# Substitutions in a minibinder against a DUF4783 domain-containing protein

The target was a DUF4783 domain-containing protein from Mucilaginibacter.

Target sequence: MKLLYLPFLIAFYMASAATVTDPIDKVAGLIRQGNVRELSKIFATNIEITIQGEENVYSKVQAGLILDKFFSQNKPVSVKMLHKVNSNPNYLFGVLILNTQKEPFRIAYTLKETEGSLMLIELRIETEKVK

Starting minibinder sequence: GEELELVRDFLREQAEFLYEELFEKGGLEKIMRDPFYAIRLFFRMWWRFDIRYREAEESGRYSEETLRRFRERIDRIFAVMLDALVEFVRRAQQ

Backbone model:
Amino acid sequence: MKLLYLPFLIAFYMASAATVTDPIDKVAGLIRQGNVRELSKIFATNIEITIQGEENVYSKVQAGLILDKFFSQNKPVSVKMLHKVNSNPNYLFGVLILNTQKEPFRIAYTLKETEGSLMLIELRIETEKVK
Amino acid sequence: GEELELVRDFLREQAEFLYEELFEKGGLEKIMRDPFYAIRLFFRMWWRFDIRYREAEESGRYSEETLRRFRERIDRIFAVMLDALVEFVRRAQQ
């Protein structure tokens, strides 16, 4: 028996687990930064954005313009992750509170696996009620 | 206990929400055109859960343990439903 492979398999497994970044947390970080350039790299071809209940489907370029405007008007300060749903590897969902210089927002986002990549397909933004 | 009442009331509200979306707002037709719409609609129930959870928390009526059990039960129920729904969508796209 070739027991010499066992240490390599264990190291590979541990390294793989140690280097895995939670995509839900990655998106939360980009939202915290207002980093539309990096967010746009993970937009699906068509992304649904709902702001204050108004639902629209946008291209990558249009979605970028919408989010640039939102973050310019609502400069991020901090993020509080409320809920992470990752029980299914093909569809991930996160809900967070974005605190801004103006007012807090509740933001939900959905990632869908497409051809080996997780793509942002939906973003919902609503003002978080105070009290 | 108290967490089971929260779960029951929340699930009843989601049943009412789903009925309205599917049978009164054309959700079934939307699903027929794009089965992924079913996943989007389902995640709106999680959105609605986080709102209800915050309301329950802010009410001051429930212990942290009760709120934790409420979230755990909903998350478990929804995870099972999501897996079934994802399989439905996968088959509809074949």
């Amino acid at each position: 028996m070739k027991l010499l492979y066992l240490p390599f398999l264990i190291a590979f497994y541990m390294a793989s687990a140690a280097t895995v970044t939670d995509p839900i947390d990655k998106v939360a970080g980009l939202i915290r930064q207002g980093n539309v350039r990096e967010l746009s790299k993970i937009f699906a071809t068509n992304i649904e954005i709902t702001i204050q209940g108004e639902e629209n489907v946008y291209s990558k370029v249009q979605a970028g313009l919408i989010l640039d405007k939102f973050f310019s008007q609502n400069k991020p300060v901090s993020v509080k992750m409320l809920h992470k749903v990752n029980s299914n590897p093909n569809y991930l969902f996160g809900v967070l509170i974005l605190n801004t210089q103006k007012e807090p927002f509740r933001i939900a986002y959905t990632l869908k696996e497409t051809e080996g990549s997780l793509m942002l397909i939906e973003l919902r933004i609503e003002t978080e009620k105070v009290k | 206990g108290e967490e089971l009442e929260l779960v029951r009331d929340f699930l009843r509200e989601q049943a009412e929400f789903l009925y309205e979306e599917l049978f009164e707002k054309g959700g079934l037709e939307k699903i027929m055109r794009d089965p992924f719409y079913a996943i989007r609609l389902f995640f709106r129930m999680w959105w609605r859960f986080d709102i209800r959870y915050r309301e329950a928390e802010e009410s001051g009526r429930y212990s942290e343990e009760t709120l934790r059990r409420f979230r755990e039960r909903i998350d478990r129920i929804f995870a099972v439903m999501l897996d079934a729904l994802v399989e439905f969508v996968r088959r509809a796209q074949q």

None of these binders was made or assayed; all structures and binding effects are predictions.

## D50R

Replacing binder Asp50 with arginine greatly reduced predicted binding. The aspartate, on helix 3, had rested against target His83 and hydrogen-bonded to it. The mutant could not be placed reliably on the target, but a long, positive side chain may have been hard to accommodate near target Arg106. The starting sequence remained the working design.

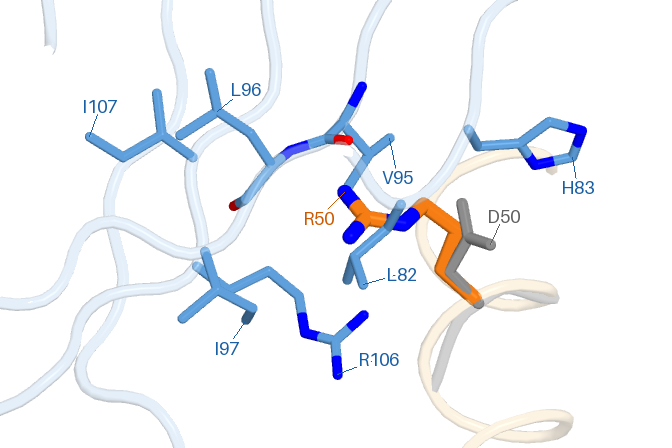
D50R overlaid on the earlier pose, with the old side chain gray, the new one orange, and target residues including His83 and Arg106 blue. Throughout, dashed lines are the polar contacts of just the one model drawn; the discussion ignores those that don't recur across predictions.

## W46S

The W46S substitution in helix 3 reduced predicted binding and was set aside. Binder Trp46 had covered target His83, Val85 and Phe93, whereas serine reached only Phe93. The broad indole ring probably buried a stretch of the target's strands that serine could not span.

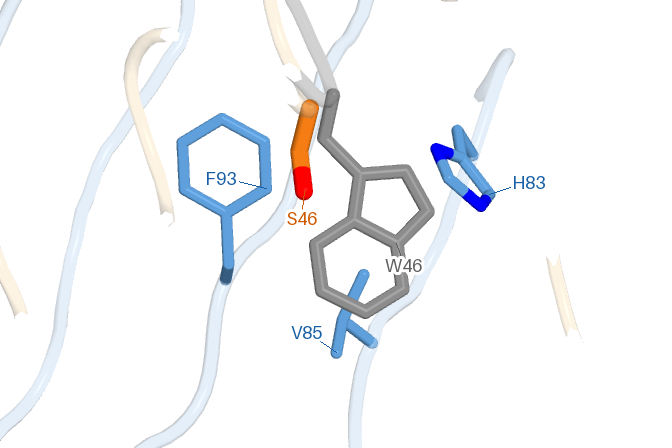
W46S beside target His83, Val85 and Phe93.

## W47T

Predicted binding was sharply reduced by W47T, so the tryptophan stayed. From helix 3, binder Trp47 had lain across target Arg106, Ile107, Ala108, Arg124 and Glu126. A flat aromatic ring can shield both small nonpolar residues and the hydrocarbon stems of charged ones. Losing that cover was the likely cause, although the mutant gave no dependable pose to examine.

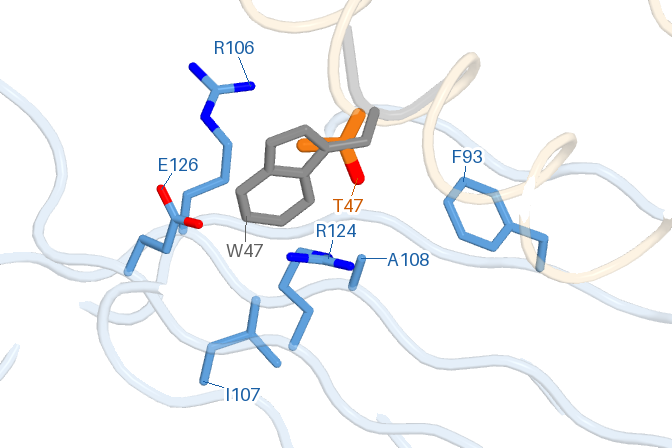
W47T overlaid on the earlier pose, with target Arg106, Ile107, Ala108, Arg124 and Glu126.

## D50T

Threonine at binder position 50 improved predicted binding. Where aspartate had engaged target His83, Thr50 touched target Val95 and formed hydrogen bonds with target Arg106, including a backbone interaction. Its methyl and hydroxyl groups appeared to suit this partly nonpolar, partly polar site better than either charged aspartate or bulky arginine. The mutant became the working design.

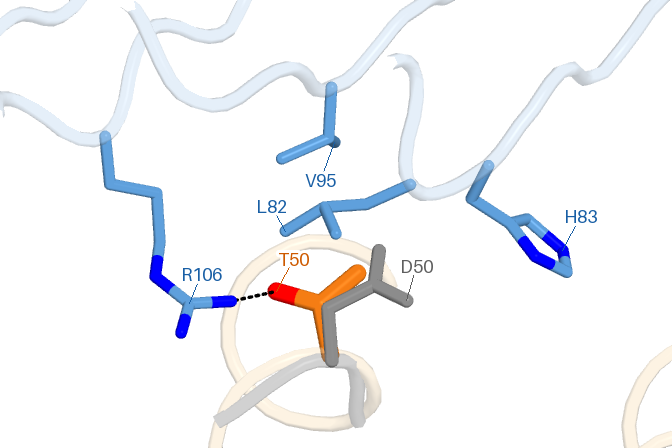
D50T among target Leu82, His83, Val95 and Arg106.

## F43N

The F43N mutant showed reduced predicted binding and was not kept. Binder Phe43, on helix 3, had contacted target Val85, Tyr91, Phe93 and Thr110. Asparagine lost Val85 but stayed against both aromatic rings and hydrogen-bonded to target Tyr91, Thr110 and Glu122, while binder Leu82 also met Tyr91. The new hydrogen bonds may not have repaid the cost of removing the amide from water.

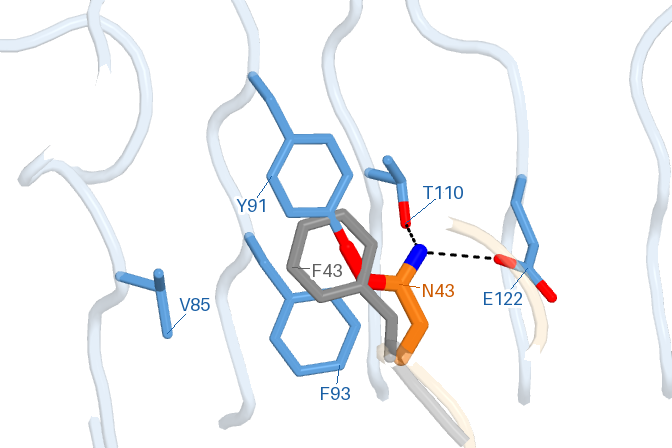
F43N with target Val85, Tyr91, Phe93, Thr110 and Glu122.

## R54Q

Predicted binding improved with R54Q, in helix 3. Binder Arg54 had formed a salt bridge with target Glu128 but also sat close to the positive charge of target Arg106. Neutral glutamine hydrogen-bonded to both. Relief of the repulsion plausibly outweighed the loss of the salt bridge and of a separate contact between binder Phe36 and target Ile121. R54Q joined D50T in the working design.

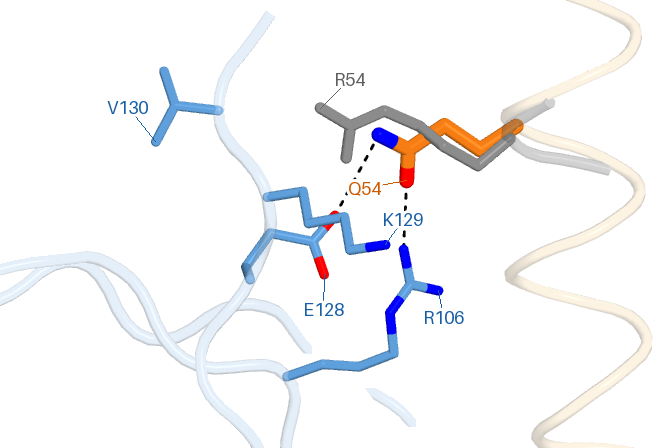
R54Q near target Arg106 and Glu128.

## F43I

Isoleucine in place of binder Phe43 greatly reduced predicted binding, and phenylalanine was retained. Ile43 still met target Phe93 and Thr110 but no longer reached Val85 or Tyr91. Hydrophobicity alone was evidently insufficient: the branched side chain may have fitted poorly, and it offered no hydrogen bond in exchange for the ring's contacts.

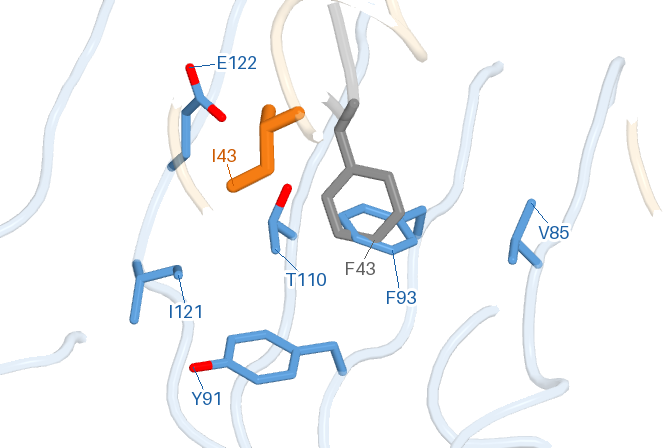
F43I beside target Val85, Tyr91, Phe93 and Thr110.

## D83Q

On helix 4, D83Q reduced predicted binding. Binder Asp83 had hydrogen-bonded to Asn88 in a target loop, whereas glutamine found no lasting partner. Binder Arg71 also ceased to lean on target His83. The shorter aspartate seemed better placed to meet the loop, and it remained in the working design.

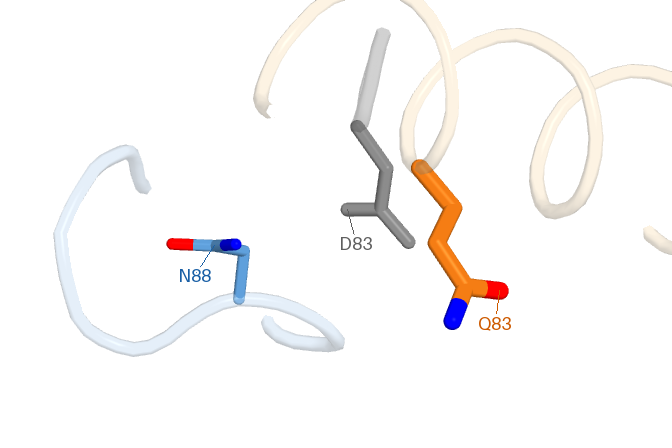
D83Q and target Asn88.

## F36E

Exchanging binder Phe36 for glutamate improved predicted binding. The phenylalanine, on helix 3, had lain against target Tyr91 and Lys112. Glutamate preserved both contacts while adding a hydrogen bond to the tyrosine and a salt bridge to the lysine. The gain probably arose because a carboxylate can engage the polar ends of these side chains. F36E was carried forward with D50T and R54Q.

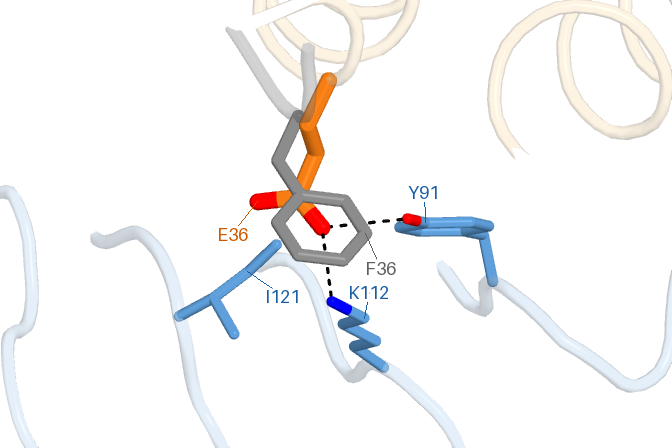
F36E with target Tyr91, Lys112 and Ile121.

## Q54E

Q54E left predicted binding essentially unchanged. Binder Gln54 had hydrogen-bonded to target Arg106 and Glu128; glutamate formed a salt bridge with the former but brought negative charge near the latter. This mirrored the original arginine, suggesting that either charge met both attraction and repulsion here. The working design kept glutamine.

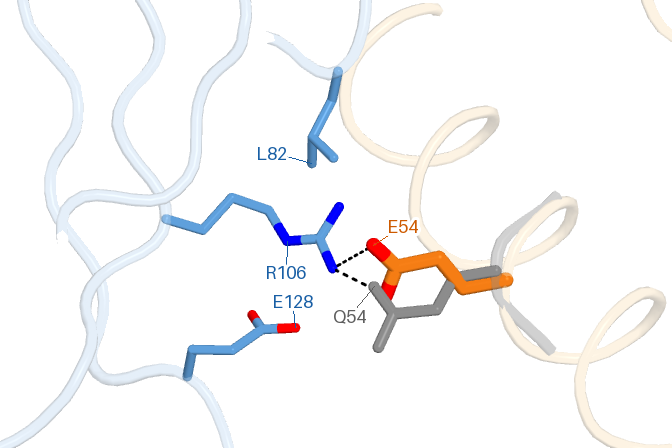
Q54E near target Leu82, Arg106 and Glu128.

## D83H

Predicted binding was about the same with histidine at binder position 83, and the substitution was not adopted. The hydrogen bond to target Asn88 gave way to a glancing contact. Elsewhere, binder Trp46 lost its packing against target His83, as did binder Val86 against target Asn90. The contacts did not explain why histidine was tolerated when glutamine was not.

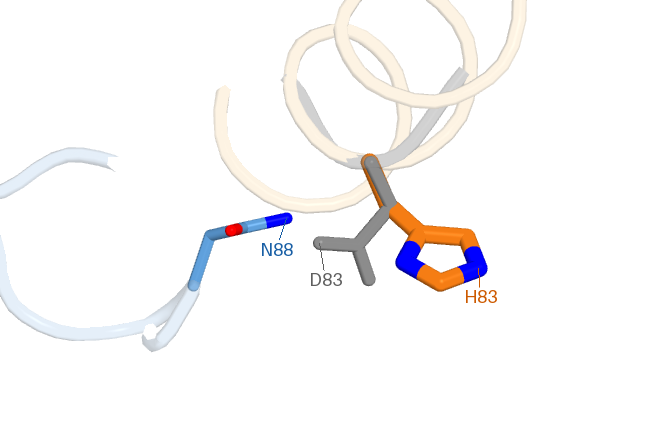
D83H and target Asn88.

## R40N

The helix 3 substitution R40N made no appreciable difference to predicted binding. Binder Arg40 had formed salt bridges with target Glu48 and Glu122 and a hydrogen bond to the backbone of target Ile121. Asparagine merely rested against Glu122, and binder Trp46 lost its packing with target His83. The salt bridges may have contributed little overall, as is common when water competes for charged groups. Arginine was retained.

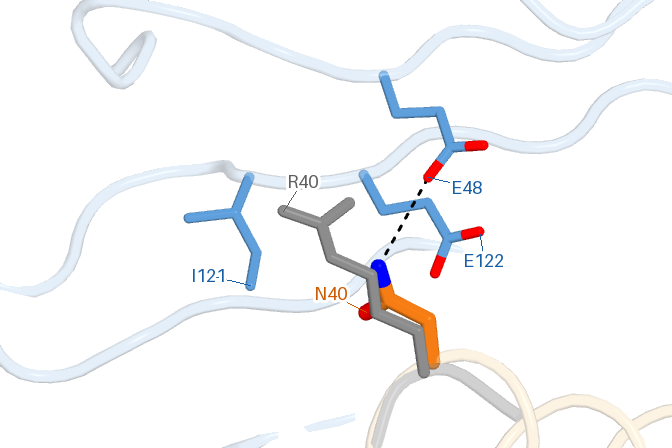
R40N with target Glu48, Ile121 and Glu122.

## F43D

Aspartate at binder position 43 reduced predicted binding and was discarded. It kept the contact with target Phe93 and hydrogen-bonded to Thr110, but lost Tyr91 and placed a carboxylate near target Glu122. Repulsion was a plausible cause, though other contacts shifted too. Binder Arg44 paired with target Glu55, binder Thr50 reached target Leu82, and binder Trp46 lost a hydrogen bond to target His83.

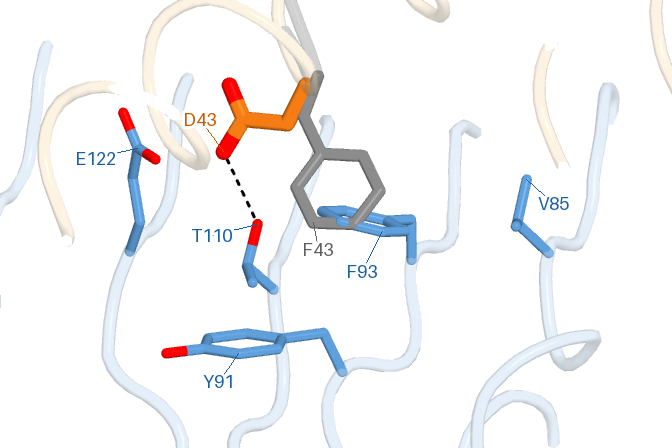
F43D among target Tyr91, Phe93, Thr110 and Glu122.

## F43S

The F43S substitution improved predicted binding and entered the working design. Serine gave up the ring's contacts with target Tyr91 and Thr110, remained against Phe93 and hydrogen-bonded to Glu122. Binder Ile39 and Phe42 now met target Phe93, and binder Thr50 met target Leu82. Meanwhile, binder Trp46 lost its hydrogen bond to target His83 and its contact with Phe93, and binder Val86 left target Asn88.

Serine may have been small enough to let its neighbours close around Phe93, which the larger asparagine, isoleucine and aspartate did not bring about. Hydrogen bonding to Glu122 was unlikely to be the whole explanation, since asparagine had also done so.

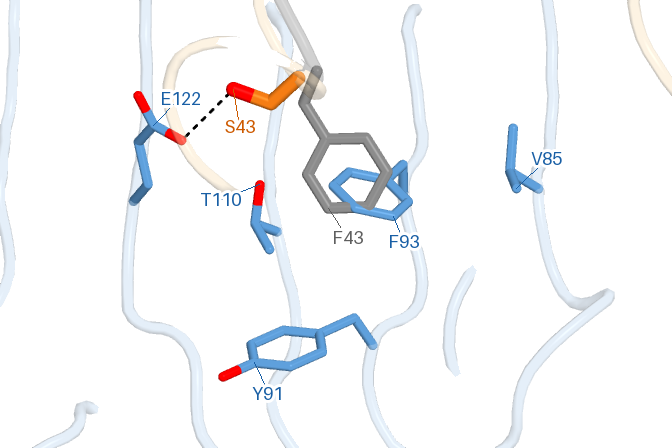
F43S among target Tyr91, Phe93, Thr110 and Glu122.

## I39V

Shortening binder Ile39 to valine left predicted binding effectively unchanged. Both side chains reached target Tyr91 and Phe93 from helix 3, so the extra carbon of isoleucine appeared dispensable on this aromatic surface. The working design kept Ile39.

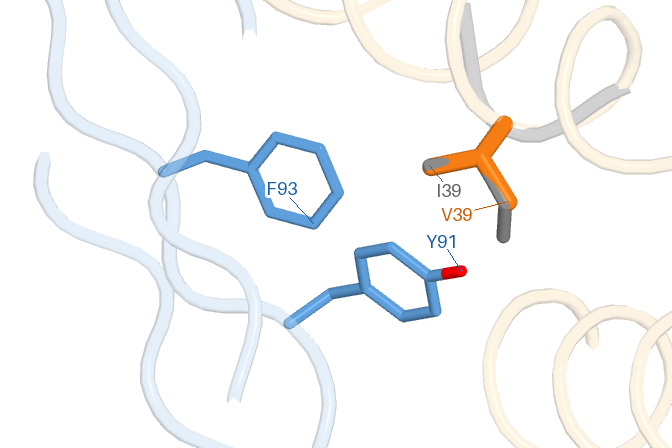
I39V beside target Tyr91 and Phe93.

## R40K

With lysine at binder position 40, predicted binding was practically unchanged, and arginine stayed. Arg40 had touched target Glu48 and Glu122, forming a salt bridge with Glu48. Lysine paired with target Glu48 and Glu55 but approached the like charge of target Arg124, while binder Phe49 gained contact with target His83. Together with R40N, this suggested that the position depended little on any particular charge pairing.

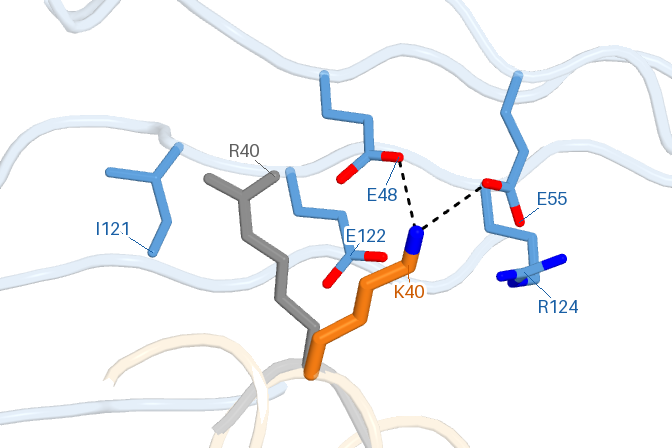
R40K with target Glu48, Glu55, Glu122 and Arg124.

## The design carrying F36E, F43S, D50T and R54Q

The best design of the series combined these four helix 3 substitutions. Its predicted binding was greatly improved over that of the starting minibinder, and its interface was modelled with confidence.

Final sequence: GEELELVRDFLREQAEFLYEELFEKGGLEKIMRDPEYAIRLFSRMWWRFTIRYQEAEESGRYSEETLRRFRERIDRIFAVMLDALVEFVRRAQQ

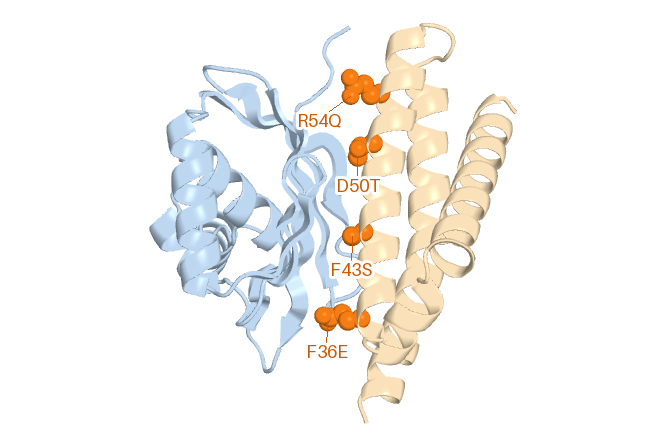
The final complex, with the target pale blue, the binder pale orange, and the side chains changed by F36E, F43S, D50T and R54Q as orange spheres.

Against this target, the predictions favored a helix laid across the strands and anchored by large aromatic side chains at binder positions 46 and 47. Trp46 covered target His83 and Val85, and Trp47 covered the patch around target Ala108. Small polar replacements were unfavorable at both, especially position 47.

Around these anchors, the preferred binder residues matched the local chemistry: glutamate at 36 for target Tyr91 and Lys112, compact threonine at 50 for target Val95 and Arg106, and glutamine or glutamate at 54 for Arg106. Serine was favored at 43, with hydrophobic neighbours at 39 and 42 against target Phe93. Binder position 40 accepted arginine, lysine or asparagine, while position 83, facing target Asn88, accepted aspartate or histidine. The predictions argued against giving the binder arginine at 50 or 54, near target Arg106; asparagine, aspartate or especially isoleucine at 43; or glutamine at 83.